Target, a bacterial RNA polymerase sigma factor: MNPRTERLTVDEAWQRFQATKDGVARDWLVVHYASLVKFVAGRLSAGLPKRVETNDLVSAGVVGLVQAIDRYTPTAGVKFESYAVPRIRGAILDSLRSLDWVPRSVRARSRQVEVAITDLQNEFGRPATDAEIAERLKISAEELHEWLSDVASSAIGPLDHVAMDSHAMPDSSDFQRATNPDAAMESGELRRTMHEAIRKLPERERTTLLLYYEENLTFAQIGEVLDVTESRVSQIHAKAVLQMRGYLAAADFR

Starting binder, a nanobody: DVQLQESGGGSVQAGGSLTLSCTASGLTSGNYIMGWYRQAPGKERELIATIFDESYILYKDSVQGRFIITRDNTGDNTKSTVTLQMNRLKPEDTAVYYCNTLDVVTGIQTWGQGTRVTVSS

Co-folded model of the target and the binder:
Amino acid sequence: MNPRTERLTVDEAWQRFQATKDGVARDWLVVHYASLVKFVAGRLSAGLPKRVETNDLVSAGVVGLVQAIDRYTPTAGVKFESYAVPRIRGAILDSLRSLDWVPRSVRARSRQVEVAITDLQNEFGRPATDAEIAERLKISAEELHEWLSDVASSAIGPLDHVAMDSHAMPDSSDFQRATNPDAAMESGELRRTMHEAIRKLPERERTTLLLYYEENLTFAQIGEVLDVTESRVSQIHAKAVLQMRGYLAAADFR
Amino acid sequence: DVQLQESGGGSVQAGGSLTLSCTASGLTSGNYIMGWYRQAPGKERELIATIFDESYILYKDSVQGRFIITRDNTGDNTKSTVTLQMNRLKPEDTAVYYCNTLDVVTGIQTWGQGTRVTVSS
């Protein structure tokens, strides 16, 4: 496929593919945008156990990339990368959900932290601090951070899952999701509830979610912004996700 | 390195069917698109069909509805077999058919030796 890549521009490849669905142009585009799949997979792998192979994430993401290439039209003025990233991420997350990679003890700890956060917020009328959460769980703050690091590998993608599959119904309009960042949150009542829940997060947690999901920063880049380690960003992200789960569960049942 | 083993060519009369098979070995991941190209005498090699998995397949318009590509992988993704079922063959389908793999990450392609298909009118 590659012997003529130095003679095609990206615009020429898109024009050929969109005019005739030319398979050579399609393959050129896939190779050209392959670094985007590696980028998204790299962002997601930061919170995963080492036993999760990065190549498996890339392979899953290629499905999302190929589908994005097939469906993309430039008529909305949205760059392909902005259109494709959520689809690549969704494909990788779908693949991860089919794996039973979360140990039972980590799942139990995840639930305990989620419940503690939710209970303390209801009692205090404000978000609980890490020290308050640790005290409720009868563990040290250092142990809480270890638990959050373990949970980070189990929490990969839960906010994306809720935003994308709000009523067990995947978004049927990939174009609308790509051309409008709010498209992933167009499930009316769920989207409103998520926005309200995000506003209730402590500032650091809220900033971490916004930088990660809206600005597409890596945990390392977020660490630079917040002046904390990448590992600490992973812990903050896990805490934010568990807090969001608690808010959304309460809204759905109360 | 990827190695390709092709089979299934031959001669048929117009309206007949043939099945081409290609097994790729030495794959290092699931990051490969596989497919079939063909080259008629005096013409450039053209893409006929490609497949990543069962949910993503592309056909050239002139073979859509007549050709069916399928793919089966080993569980460890070190081997993959792609099959092209060619139905209602026409003399215009006469060509050498080449199996192809494309490594999505590196852009490196591997080509089969080619399998001759002759369709008599």

The site is mostly helical. The target's V30, V31, V58, V62, V63 and V66 offer a hydrophobic surface, accompanied by polar residues such as R26, D27, K38, S59 and Q67. Residues are numbered sequentially along each chain, not by an antibody scheme.

All structures and outcomes here come from computer prediction, and none is measured. Each step alters the baseline, the best design so far.

## Step 1: S29A, V104P, Q109D

In the binder, S29 of CDR1 rests on the target's N55. In CDR3, V104 packs against target V30, and Q109 lies on target M1, hydrogen-bonding to its backbone. With the three swaps, predicted affinity falls. The variant has no reliable pose, so no single swap can be blamed.

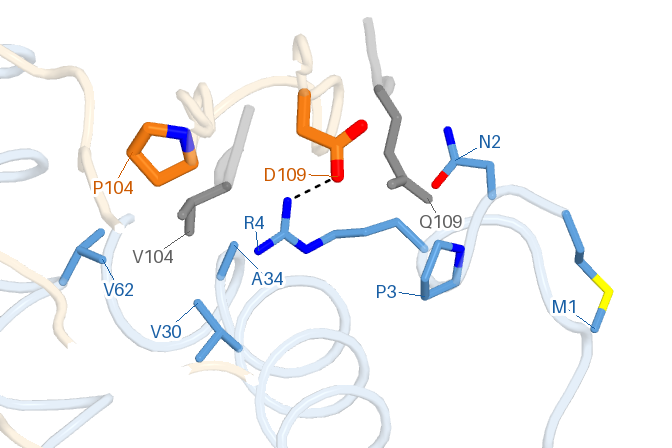
V104P and Q109D near target M1, P3, V30 and V62, with old side chains gray, new ones orange and target residues blue. Here and below, any dashes link polar atoms that lie close in one sampled model; the text goes by what most predictions agree on, which may be fewer bonds.

## Step 2: S29P, G30A, Q109Y

Binder S29 and Q109 change again, along with G30, whose backbone hydrogen-bonds to target S59. Predicted affinity is lower, and the binding pose is uncertain. Proline and alanine may restrict a backbone shape that CDR1 needs, though the tyrosine could equally be responsible.

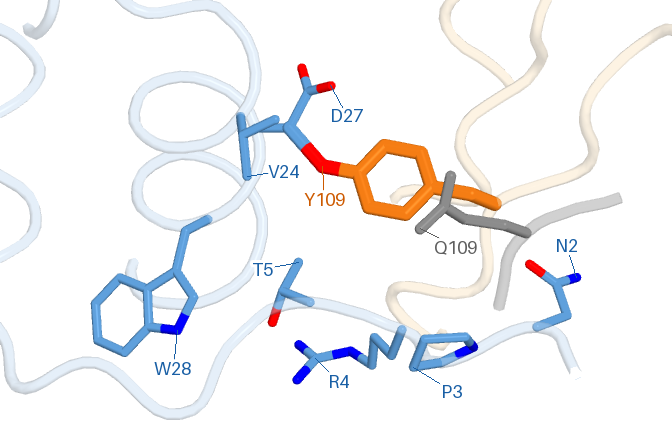
Q109Y near target P3, D27 and W28.

## Step 3: I33L

Binder I33, in CDR1, only grazes the target's D27 and V30. With leucine here, predicted affinity rises sharply, and this becomes the baseline.

L33 packs against target V30 and V66. Leucine branches one carbon farther from the backbone than isoleucine, which probably helps it reach these valines. Elsewhere, binder S55 and Q109 gain hydrogen bonds to target Q67 and D27, while binder T50 replaces L58 in packing on target R26.

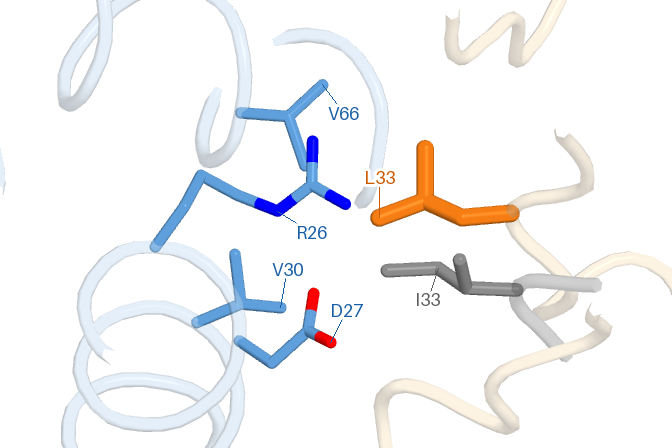
I33L with target R26, D27, V30 and V66.

## Step 4: V104I

Binder V104 now sits against the target's V30 and V62, and isoleucine adds one carbon. The variant is expected to be a much weaker binder. No dependable pose emerges, but the result suggests little spare room here.

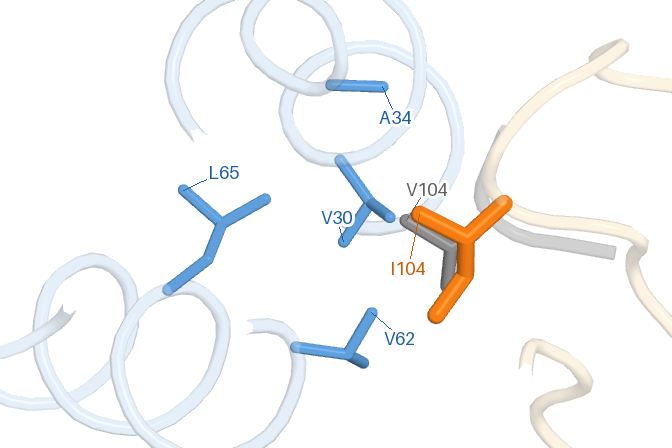
V104I among target V30, A34, V62 and L65.

## Step 5: V104M

The same valine, against target V30 and V62, becomes a longer, flexible methionine. Predicted affinity drops steeply, again without a settled pose. Both replacements are hydrophobic, so size is the likelier obstacle.

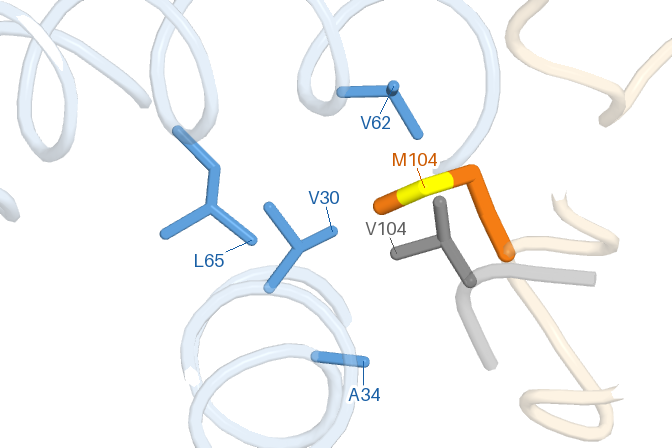
V104M among target V30, A34, V62 and L65.

## Step 6: N31R, S55I

Binder N31 hydrogen-bonds to target S59, and S55 in CDR2 bonds through its backbone to target Q67. After both swaps, predicted affinity is far lower. The variant cannot be placed with confidence; either bulkier side chain might disrupt these polar contacts.

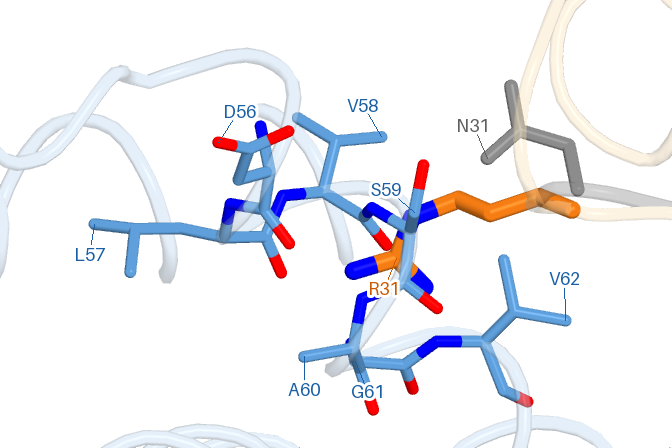
N31R near target V58, S59 and V62, with the variant laid onto the earlier design's pose.

## Step 7: G30S, V105I

Binder G30 has only marginal contact with target S59, while V105 in CDR3 leans on target K38. Predicted affinity is higher, and both swaps enter the baseline.

S30 still just brushes S59, but I105 reaches the target's V37, V58 and V62 as well as K38. Better filling of this hydrophobic patch is a plausible cause, although the swaps are not tested separately.

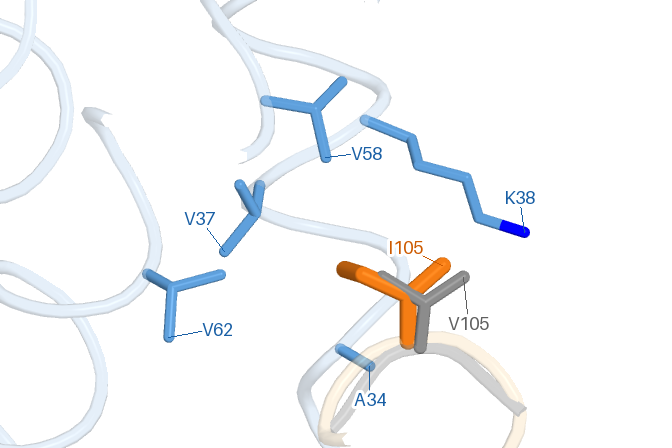
V105I with target A34, V37, K38, V58 and V62.

## Step 8: S30G, S55R, T106E

Binder S30, skimming target S59, reverts to glycine. S55 has hydrogen bonds to target Q67, including one through the backbone, and T106 in CDR3 has no lasting target contact. Predicted affinity rises, so all three swaps carry forward.

R55 keeps the backbone bond, gives up the other and packs on target V63. Arginine's long aliphatic stem suits such packing. Contacts at binder positions 30 and 106 are unchanged, which points to R55 without isolating it.

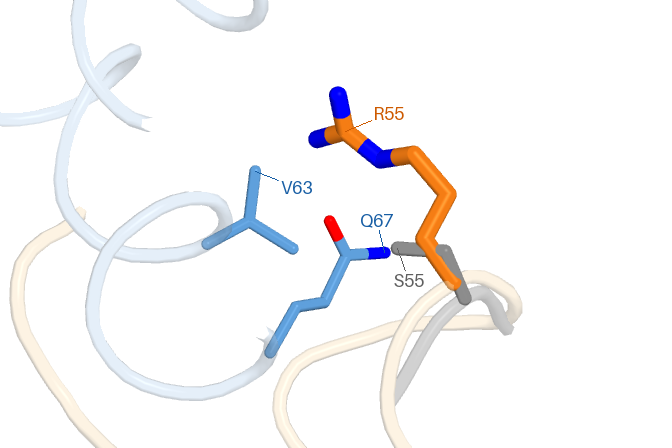
S55R beside target V63 and Q67.

## Step 9: N31V

Valine replaces the binder asparagine that hydrogen-bonds to target S59. This design is expected to be a weaker binder.

Binder V31 packs on target S59 and V62, but its side chain cannot hydrogen-bond. Binder Y56 and I105 also lose their packing on target Q67 and V37. The new hydrophobic contact apparently does not repay these losses.

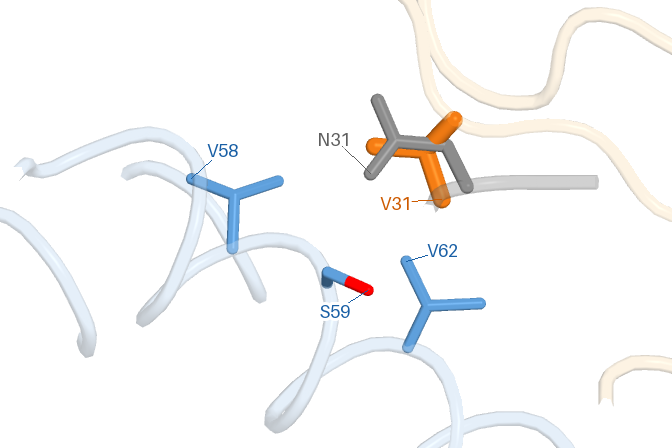
N31V near target V58, S59 and V62.

## Step 10: G30S, N31R, Y59P

Binder G30 lightly touches target S59, N31 hydrogen-bonds to it, and Y59 in CDR2 grazes target K21. With these swaps, predicted affinity falls a long way.

S30 picks up a hydrogen bond to S59, but R31 only brushes target N55 and S59, and P59 has no consistent contact. Binder R55 lets go of target V63 and Q67, and Y56 of target V66. Proline may distort CDR2, and losing N31 probably adds to the cost.

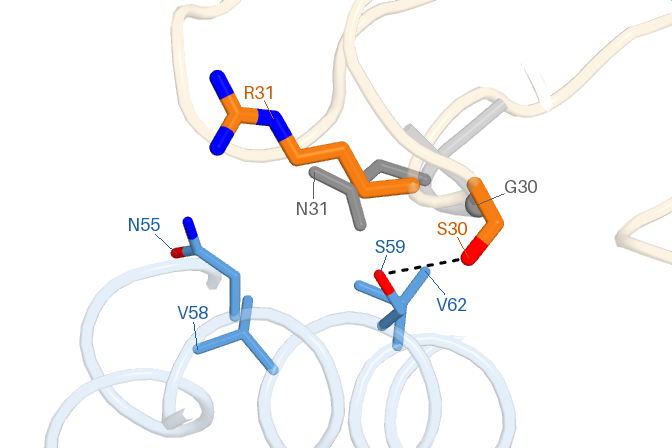
N31R and G30S near target N55, V58, S59 and V62.

## Step 11: S29L, V104Y

Binder S29 scarcely meets target S59, whereas V104 packs on target V30 and V62. Predicted affinity is much lower after the pair of swaps.

L29 finds no stable contact. Y104 keeps V62 and hydrogen-bonds to S59 but leaves V30. Binder N31 loses its own bond to S59, and L33 and I105 lose target V66 and V37. The large ring probably displaces its neighbors, though L29 may contribute.

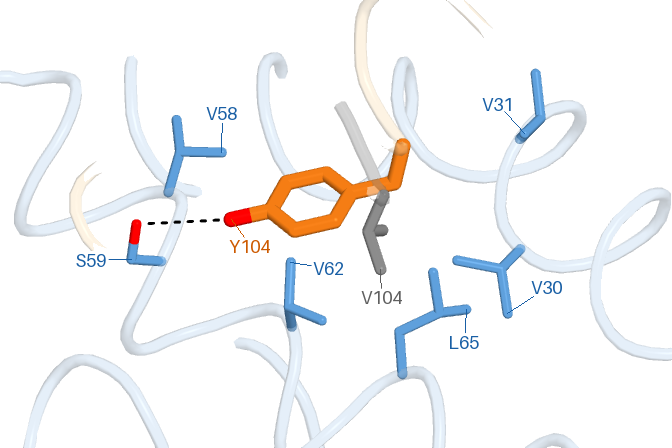
V104Y among target V30, V58, S59 and V62.

## Step 12: V104P

Proline, previously part of step 1, now replaces V104 alone against target V30 and V62. Predicted affinity is about the same, and the baseline keeps valine.

P104 preserves both contacts, although binder Y56 and L102 lose packing on target D70 and V30. Proline is close to valine in size, supporting the idea that this position needs a compact side chain.

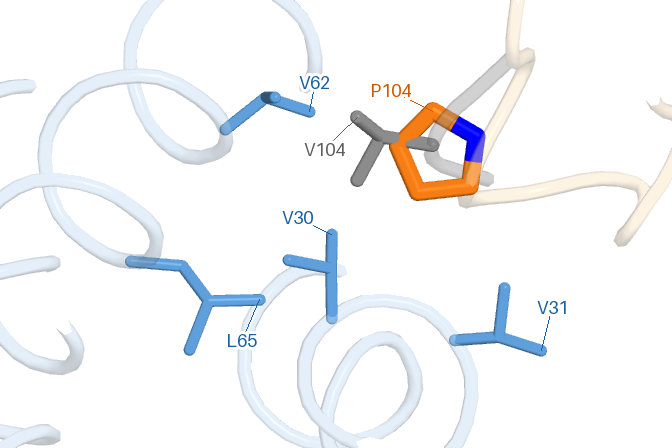
V104P among target V30, V31, V62 and L65.

## Step 13: F52W, I105E, Q109W

Binder F52 in CDR2 covers target V62 and V63, and I105 touches target V37, K38, V58 and V62. Q109 packs on target P3 and hydrogen-bonds to target D27. The variant is expected to be a far weaker binder, and its pose is unresolved. Glutamate could pair with K38 but would put charge among valines, and either tryptophan might be too large.

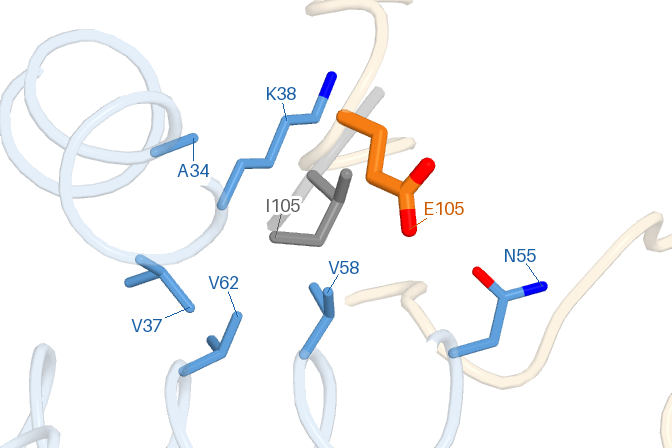
I105E near target V37, K38, V58 and V62.

## Step 14: L33I, I105R

Binder L33, packed on target V66, reverts to isoleucine, while arginine replaces I105 against target V37, K38, V58 and V62. Predicted affinity falls sharply, and no trustworthy pose remains. The reversal undoes the favorable swap of step 3, so the arginine's share is unclear, though its positive charge seems ill suited to valines and a lysine.

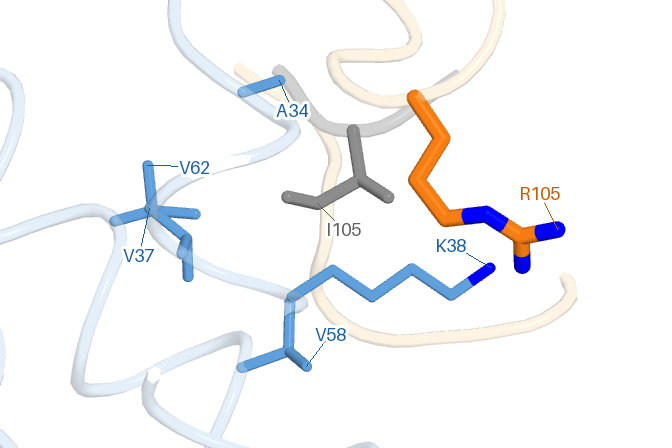
I105R near target V37, K38, V58 and V62.

## What the target favors

The best design comes from step 8 and carries I33L, S55R, V105I and T106E. Its modelled interface is confident, and its predicted affinity is far higher than at the start.

Final binder: DVQLQESGGGSVQAGGSLTLSCTASGLTSGNYLMGWYRQAPGKERELIATIFDERYILYKDSVQGRFIITRDNTGDNTKSTVTLQMNRLKPEDTAVYYCNTLDVIEGIQTWGQGTRVTVSS

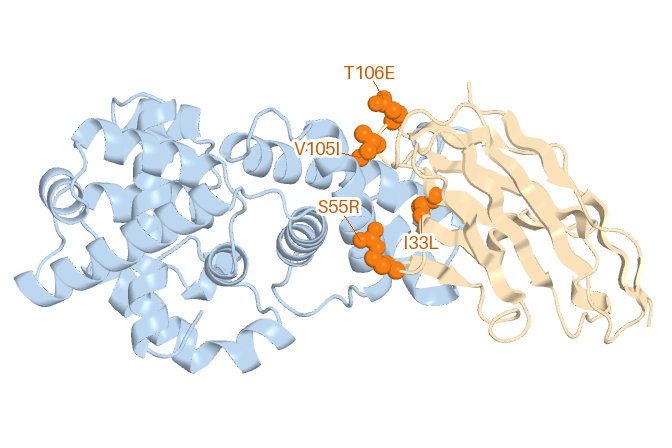
The final complex, with the target pale blue, the binder pale orange and side chains that differ from the start as orange spheres.

The predictions favor closely fitted hydrophobic side chains on the target's valines. These are binder L33 on V66, F52 on V62 and V63, a compact valine or proline at 104 on V30 and V62, and I105 on V37, V58 and V62. Leucine at 33 is the only gain isolated to one swap.

Polar contacts complete the modelled interface. Binder N31 hydrogen-bonds to target S59, T50 to R26, the R55 backbone to Q67, and Y37 and Q109 to D27, while binder D61 forms a salt bridge with target K21. Of these, only N31 is tested alone, and asparagine is preferred to valine.

The predictions argue most clearly against enlarging binder position 104, returning to isoleucine at 33 or giving up the hydrogen bond at 31. Charge at 105 and proline at 59 also look unfavorable, though both appear only alongside other swaps.